# Varying an antibody Fv against a HicA family toxin

A lysine projected from a strand of the target, a HicA family addiction module toxin, and met both chains of the starting antibody Fv. Around it lay a helix, neighbouring strand residues and several loops. All structures and binding effects here were computed, and experiments would be needed to confirm them.

Target sequence: MSIVPMVKPKELIKVLLKAGFKIIRQTGSHVRLERQFDRSIRVTVPIHNNDLPRRLLMDILKQAGLTVEKLKELL

Starting Fv: VH: QITLKESGPTLVKPTQTLTLTCTFSGFSIATSPYIGSWIRQPPGKALEWLALILIFDLKGNNPSLKSRLTVTKDTSKNQVVLTMTNMDPVDTATYYCARLTPDGSLDYWGQGTLVTVSS VL: DIQMTQSPSSLSTSVGDRVTITCRASQGINAYLAWYQQKPGKAPKLLIYEASSLQSGVASRFSGSGSGTDFTFTISSLQPEDVATYFCQQGLRLQWTFGQGTKLEIK

Here is the predicted structure of the unmutated complex.
């Protein structure tokens, strides 16, 4: 059982980089990342200073194939 | 053609702060998510990674040197700047800047600048 | 922190020989692995990125393979101009490390 941490966009991008994702490009206020060698695994992270809404964080983690436990490890 | 050039002092006294500037030509750091990295090499020794900087001021630092390093960028001058505090003779090395790629490699390097730390 | 162990530390061999250098990561790094050539007094030159991809302008006798923790760099037929020190480098987790280098000489 684990509590979902409050995460800012820059913190999540850093976690995704540690998990083997690459930043592909920035489009406006969003950053697109893709998994190394697998463009079908991709996520988009909005850029702002506030913590990500929890639902959005969980959706991005699911799309990235990351657990909350892995998120906590890579923070 | 993409080139990088390191600039800064070549002689520094112990305890002083070193500031090195990397100037990019042929490549705009304002429009790329991957920017640059600093690496050093003591004479006759292995390469040692120091720091890197990405989009949004995302940064990585060598954990053994973390408290001494600051990396920043100036997109208007197309420059990346390394600051290293409390220099010591063991920090004598050639300092390189290099361009960071999405796959975690360094595809263009500056020529390097030898920084000697002695009284 | 991810340590990169490069082997051998030095190698002396003949023109035309196949050269193999290995690099082992202390943790999995997927394919975030690069190989560099450095000649005396010069900056390193990127040869291989993403473990196995040949950088533009690099001769086809150079190759790389591996993923995870075990990586291999190969020169299929050593040429005199390949005398240099070779480094591997891992580029995962925003905390990068180089191997200690392999000095390659011709006997």
């Amino acid at each position: 059982m684990s509590i979902v941490p409050m995460v800012k966009p820059k913190e999540l991008i850093k976690v995704l980089l540690k998990a083997g994702f690459k930043i592909i490009r920035q489009t406006g206020s969003h950053v697109r990342l893709e998994r190394q060698f697998d463009r079908s695994i991709r996520v988009t992270v909005p850029i702002h200073n506030n913590d990500l809404p929890r639902r959005l964080l969980m959706d991005i983690l699911k799309q990235a194939g990351l657990t909350v436990e892995k998120l906590k490890e890579l923070l | 053609q993409i080139t990088l050039k390191e600039s800064g002092p070549t002689l520094v006294k112990p305890t002083q702060t070193l500031t090195l500037t990397c100037t990019f030509s042929g490549f705009s750091i304002a429009t790329s998510p991957y920017i640059g990295s600093w690496i050093r090499q003591p004479p006759g020794k292995a390469l040692e990674w120091l720091a890197l900087i990405l989009i949004f001021d995302l940064k990585g630092n060598n954990p053994s040197l973390k408290s001494r390093l600051t990396v920043t960028k100036d997109t208007s001058k197309n420059q990346v700047v390394l600051t290293m505090t409390n220099m010591d003779p063991v920090d004598t090395a050639t300092y390189y800047c290099a361009r960071l790629t999405p796959d975690g490699s360094l595809d263009y390097w500056g020529q390097g600048t030898l920084v000697t730390v002695s009284s | 922190d991810i340590q990169m162990t490069q082997s051998p530390s030095s190698l002396s061999t003949s023109v035309g020989d196949r050269v193999t250098i290995t690099c082992r990561a202390s943790q999995g790094i997927n394919a975030y692995l690069a190989w560099y050539q450095q000649k005396p007094g010069k900056a390193p030159k990127l040869l291989i990125y993403e473990a196995s991809s040949l950088q533009s302008g690099v001769a086809s006798r150079f190759s790389g393979s591996g993923s995870g923790t075990d990586f291999t760099f190969t020169i299929s037929s050593l040429q005199p101009e390949d005398v240099a020190t070779y480094f591997c480098q891992q580029g995962l987790r925003l905390q990068w490390t180089f191997g200690q280098g392999t000095k390659l000489e011709i006997k």

Binder residues are marked HC (heavy chain) or LC (light chain), and unmarked residues are the target's. Numbering is sequential along each chain, not by an antibody scheme. Each step made one mutation in the incumbent, the best design so far.

## 1. LC N30F

The LC N30F variant's predicted affinity was higher than that of the starting design. In CDR-L1, the asparagine had only grazed Gly20 and Gln36, whereas the phenylalanine lay against Ala19 and Gly20. Such small residues leave backbone exposed at the helix end, probably offering the ring a surface to cover. The mutation was kept.

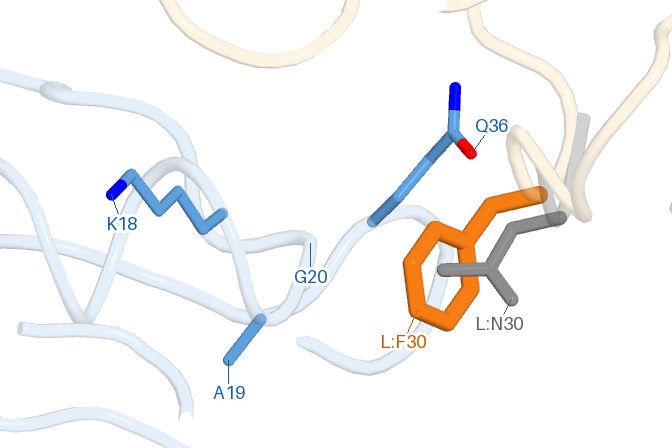
LC N30F beside Lys18, Ala19, Gly20 and Gln36, with the old side chain gray, the new one orange and target residues blue. Throughout, dashed lines are the polar contacts of just the one model drawn; the text follows the consensus of the predictions, so the two can differ.

## 2. HC F56E

In terms of predicted binding, HC F56E was a large setback. The CDR-H2 phenylalanine had rested against Gln26, Val31 and Ile47, its backbone hydrogen-bonded to Lys10. The glutamate variant could not be placed reliably, plausibly because burying a charge in that largely apolar patch was costly. The incumbent stayed.

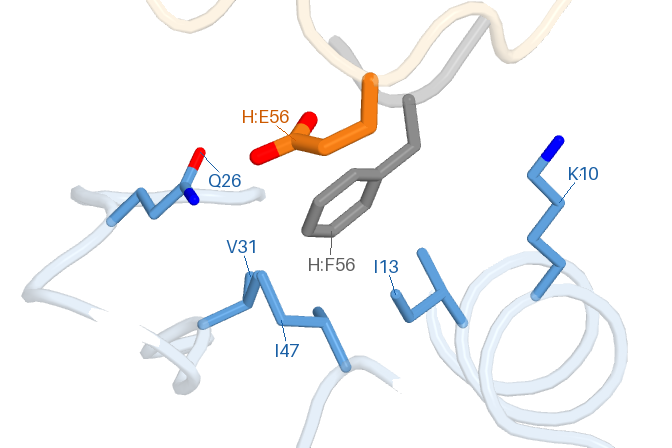
HC F56E laid onto the earlier pose, with Lys10, Gln26, Val31 and Ile47.

## 3. LC Y32Q

The LC Y32Q variant was expected to bind less tightly than the incumbent and was dropped. The CDR-L1 tyrosine had covered Gly20 and Gln36 and hydrogen-bonded to the Gly20 backbone. Glutamine kept Gln36 and hydrogen-bonded to Lys22 but left Gly20. A new polar contact apparently could not replace the ring's broad packing.

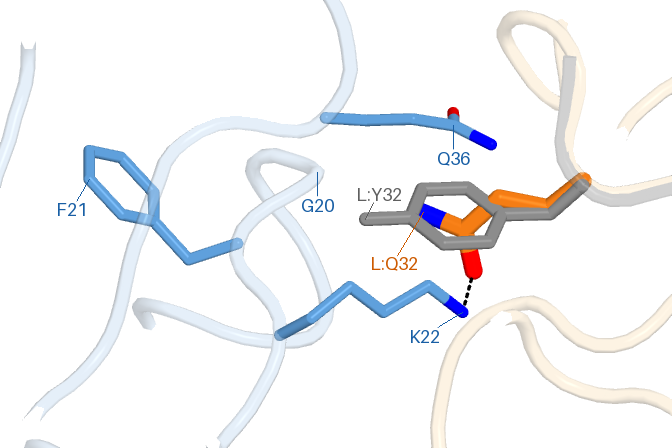
LC Y32Q with Gly20, Phe21, Lys22 and Gln36.

## 4. LC Y32F

The predicted effect of LC Y32F was stronger binding. Removing the hydroxyl cost the hydrogen bond to Gly20, but the ring still covered Gly20 and Gln36 and now touched Lys22. Together with the glutamine result, this suggested that aromatic packing mattered more here than hydrogen bonding. This variant became the incumbent.

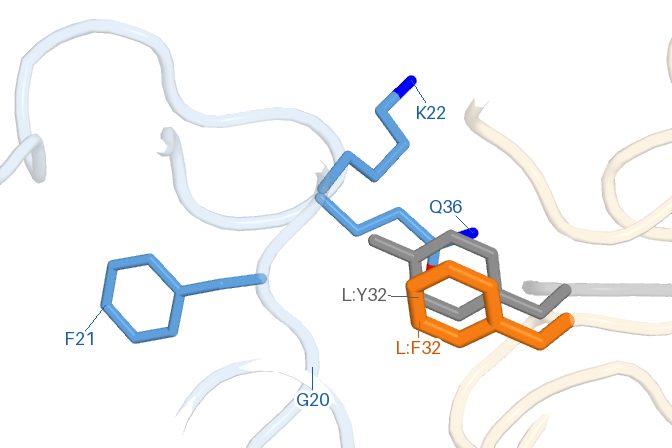
LC Y32F with Gly20, Phe21, Lys22 and Gln36.

## 5. HC P102W

The HC P102W change hurt computed binding and was set aside. The CDR-H3 proline had leaned on Lys22, while tryptophan lay along Ile23, Ile24 and Arg25 instead. Wider coverage perhaps failed to repay the loss of the Lys22 contact or of proline's restraint on the loop.

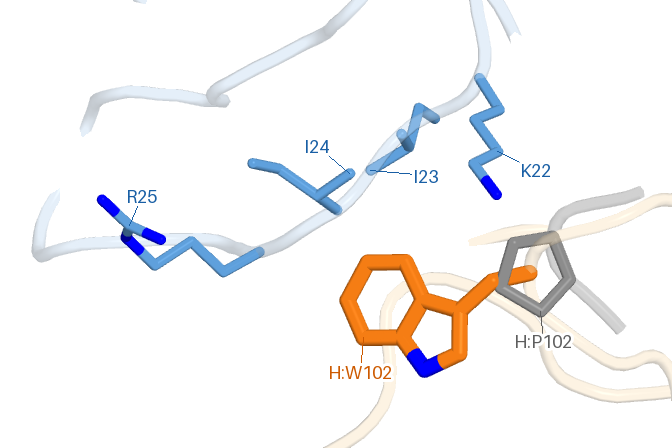
HC P102W with Lys22, Ile23, Ile24 and Arg25.

## 6. LC L94V

The LC L94V variant was predicted to show far weaker binding than the incumbent. From CDR-L3, leucine had reached Lys14 and Leu17 on the helix, and with valine no dependable complex emerged. Valine is also apolar, but shorter and branched nearer the backbone, so reach and shape probably mattered. Leucine remained.

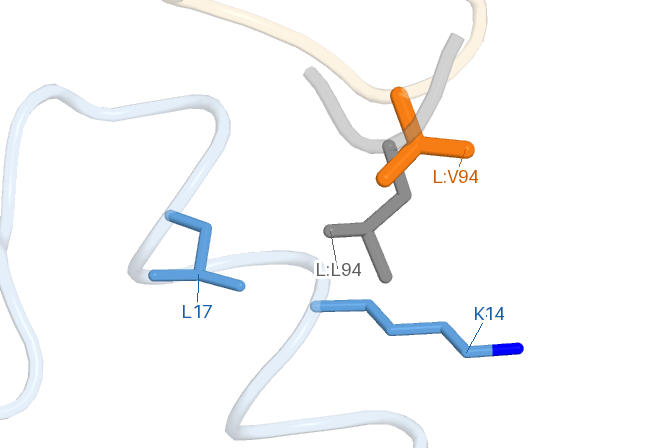
LC L94V superimposed on the earlier pose, with Lys14 and Leu17.

## 7. HC Y34I

The HC Y34I variant's computed affinity was about the same as the incumbent's. Isoleucine preserved this CDR-H1 position's packing against Ile23 but lost the hydrogen bond to its backbone, while HC Pro33 gained contact with Arg25. Either that bond was worth little or the new contact offset it. Tyrosine was retained.

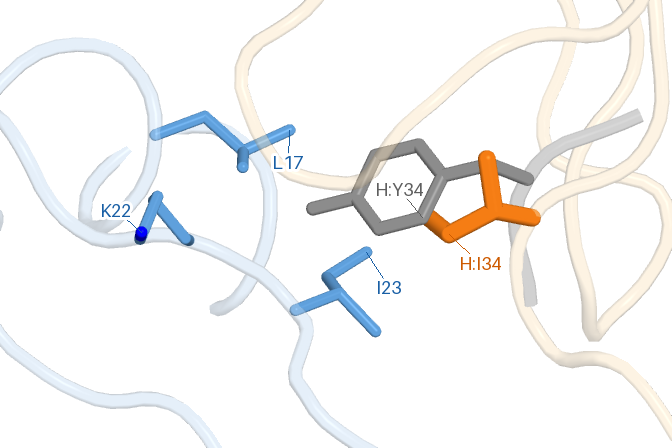
HC Y34I with Leu17, Lys22 and Ile23.

## 8. LC A31Y

For modelled binding, LC A31Y was a step backward, and it was not kept. Like the CDR-L1 alanine, tyrosine touched Phe37 and hydrogen-bonded through its backbone to Gln36, and it added packing against Gln36. These contacts did not explain the loss.

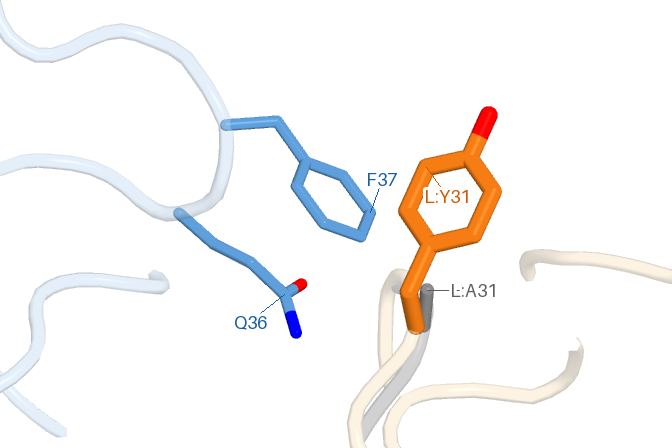
LC A31Y with Gln36 and Phe37.

## 9. LC E50L

The LC E50L variant was expected to bind far less tightly than the incumbent. The CDR-L2 glutamate had formed a salt bridge with Lys22, hydrogen-bonded to Gln36 and touched Phe37. Leucine could supply neither polar interaction, a likely reason the variant found no convincing binding position. Glutamate stayed.

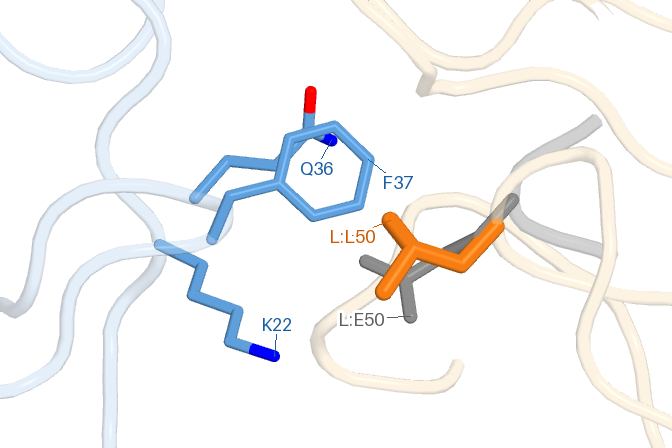
LC E50L with Lys22, Gln36 and Phe37.

## 10. LC L92K

The computed effect of LC L92K was much weaker binding, so the incumbent stood. Both side chains at this CDR-L3 position lay against Lys18. The contact survived, but an apolar partner for the target lysine's hydrocarbon stem had become another positive charge, which probably repelled it.

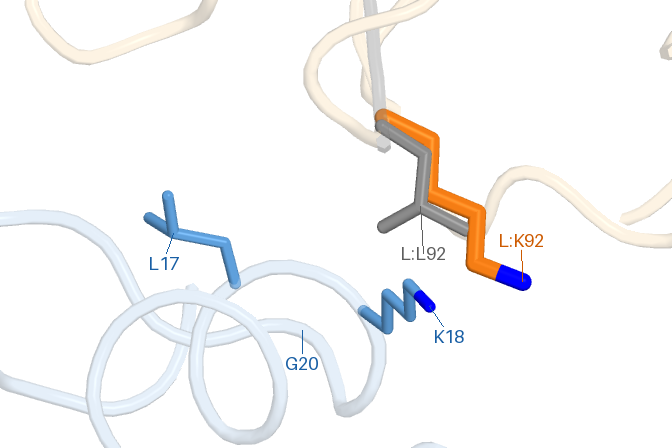
LC L92K with Leu17, Lys18 and Gly20.

## 11. HC D103E

The HC D103E change helped predicted binding and was carried forward. The CDR-H3 aspartate had scarcely reached Lys22, whereas glutamate, one methylene longer, formed a salt bridge with it. LC Glu50 also gained packing against Gln36. The benefit most likely came from bringing a second carboxylate within range of the lysine.

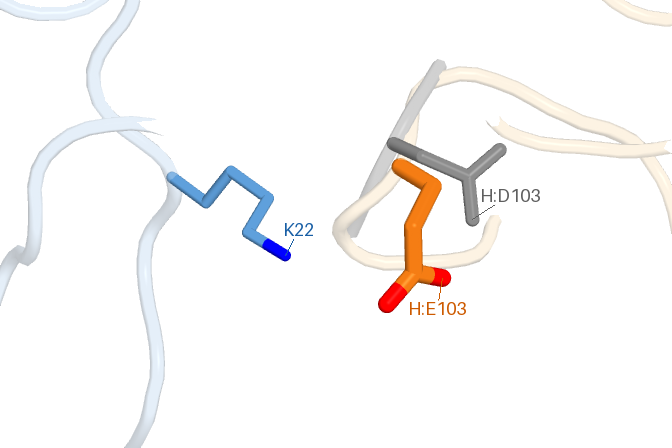
HC D103E with Lys22.

## 12. HC L58F

The HC L58F variant was expected to show weaker binding than the incumbent and was discarded. The CDR-H2 leucine had sat against Lys10 and Lys14, and phenylalanine kept both while adding Ile13. The contacts gave no clear cause, though a rigid ring may have fitted the helix less comfortably.

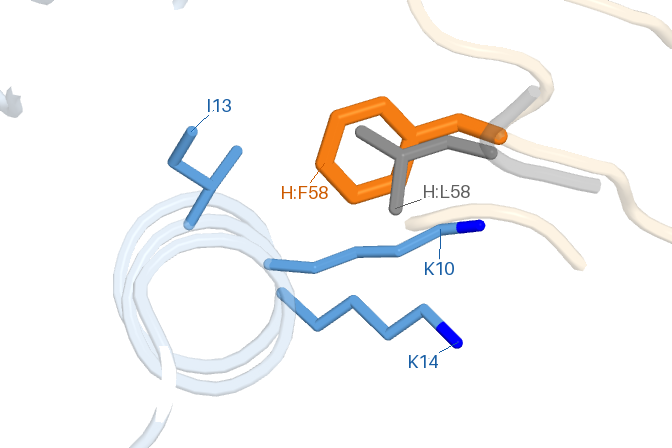
HC L58F with Lys10, Ile13 and Lys14.

## 13. LC L94E

The LC L94E variant's predicted affinity was far lower than the incumbent's. Leucine had packed against Lys14 and Leu17, and although glutamate might have paired with that lysine, the modelled complex was unreliable. As with valine, losing a well-fitted apolar contact seemed the likeliest cause. Leucine again remained.

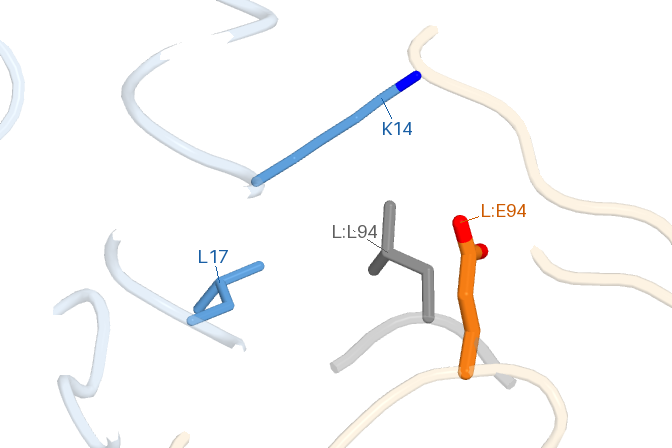
LC L94E laid onto the earlier pose, with Lys14 and Leu17.

## 14. HC F56L

In terms of computed binding, HC F56L was neither a clear gain nor a clear loss. Leucine kept the backbone hydrogen bond to Lys10 and the contact with Ile47, giving up Gln26 and Val31. Set beside the glutamate result, this suggested that apolar character mattered more than the ring itself. The incumbent kept phenylalanine.

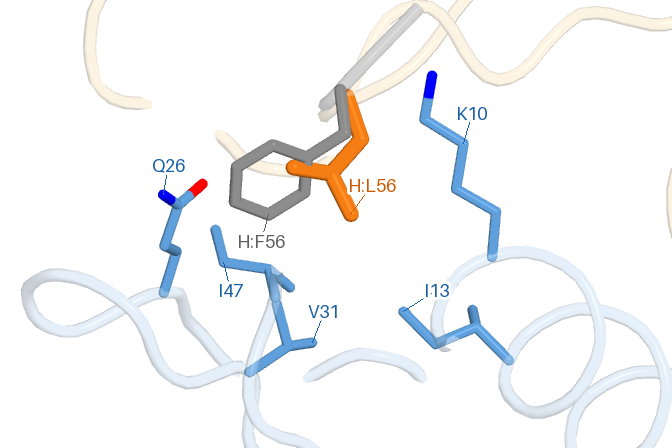
HC F56L with Lys10, Gln26, Val31 and Ile47.

## 15. LC R93G

The LC R93G variant was predicted to bind more tightly than the incumbent and replaced it. The CDR-L3 arginine had lain against Lys18, while glycine only brushed Leu17 and Lys18. Removing a positive charge beside the lysine-rich helix probably outweighed the lost packing, although added backbone freedom could also have contributed.

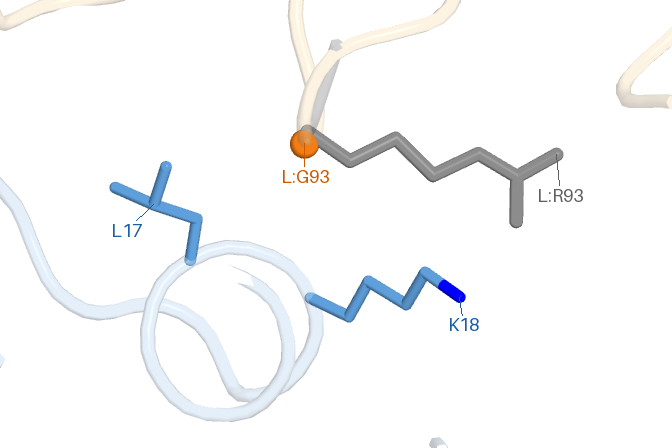
LC R93G with Leu17 and Lys18.

## 16. HC Y34G

The modelled effect of HC Y34G was to leave binding about the same, and the incumbent stayed. Glycine lost both the packing and the hydrogen bond at Ile23, making no lasting target contact. Elsewhere, HC Ile55 picked up Ile23 and HC Pro102 left Lys22. As with isoleucine, the tyrosine seemed dispensable, perhaps because other residues adjusted.

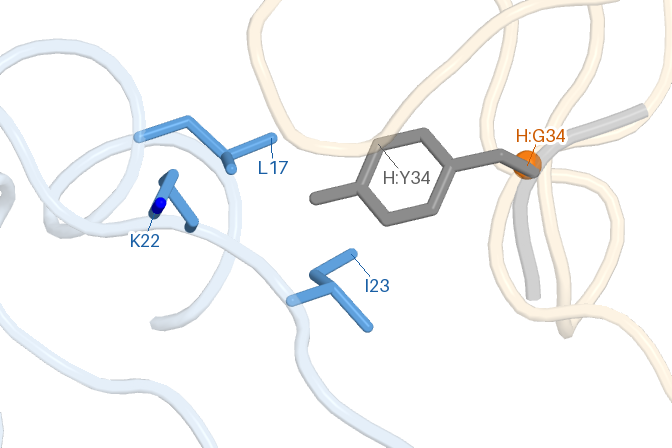
HC Y34G with Leu17, Lys22 and Ile23.

## The final design and the target's preferences

The best design combined LC N30F, LC Y32F, HC D103E and LC R93G. Its predicted binding was far better than the start's, and its interface was modelled with confidence.

Final Fv: VH: QITLKESGPTLVKPTQTLTLTCTFSGFSIATSPYIGSWIRQPPGKALEWLALILIFDLKGNNPSLKSRLTVTKDTSKNQVVLTMTNMDPVDTATYYCARLTPEGSLDYWGQGTLVTVSS VL: DIQMTQSPSSLSTSVGDRVTITCRASQGIFAFLAWYQQKPGKAPKLLIYEASSLQSGVASRFSGSGSGTDFTFTISSLQPEDVATYFCQQGLGLQWTFGQGTKLEIK

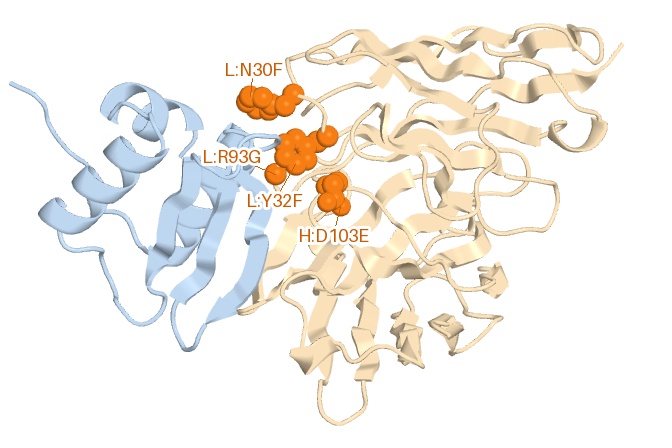
The whole final complex, with the target pale blue, the binder pale orange and side chains that differ from the start as orange spheres.

The predictions favored acidic side chains long enough to reach Lys22 from both chains, as LC Glu50 and HC Glu103 did. Nearby, they favored phenylalanines at LC 30 and LC 32 to cover the surface around Gly20. Apolar packing appeared to carry the rest: leucines at LC 92, LC 94 and HC 58 along the helix, and phenylalanine or leucine at HC 56 against Ile47. HC 34 tolerated both replacements tried.

They disfavored positive charge near Lys18, at LC 92 or LC 93, and carboxylates at the apolar positions HC 56 and LC 94. Removing the acid at LC 50 or shortening LC Leu94 was also very costly. Larger aromatics at LC 31, HC 58 and HC 102 touched more of the target yet lowered predicted binding, so alanine, leucine and proline, respectively, remained the preferred residues there.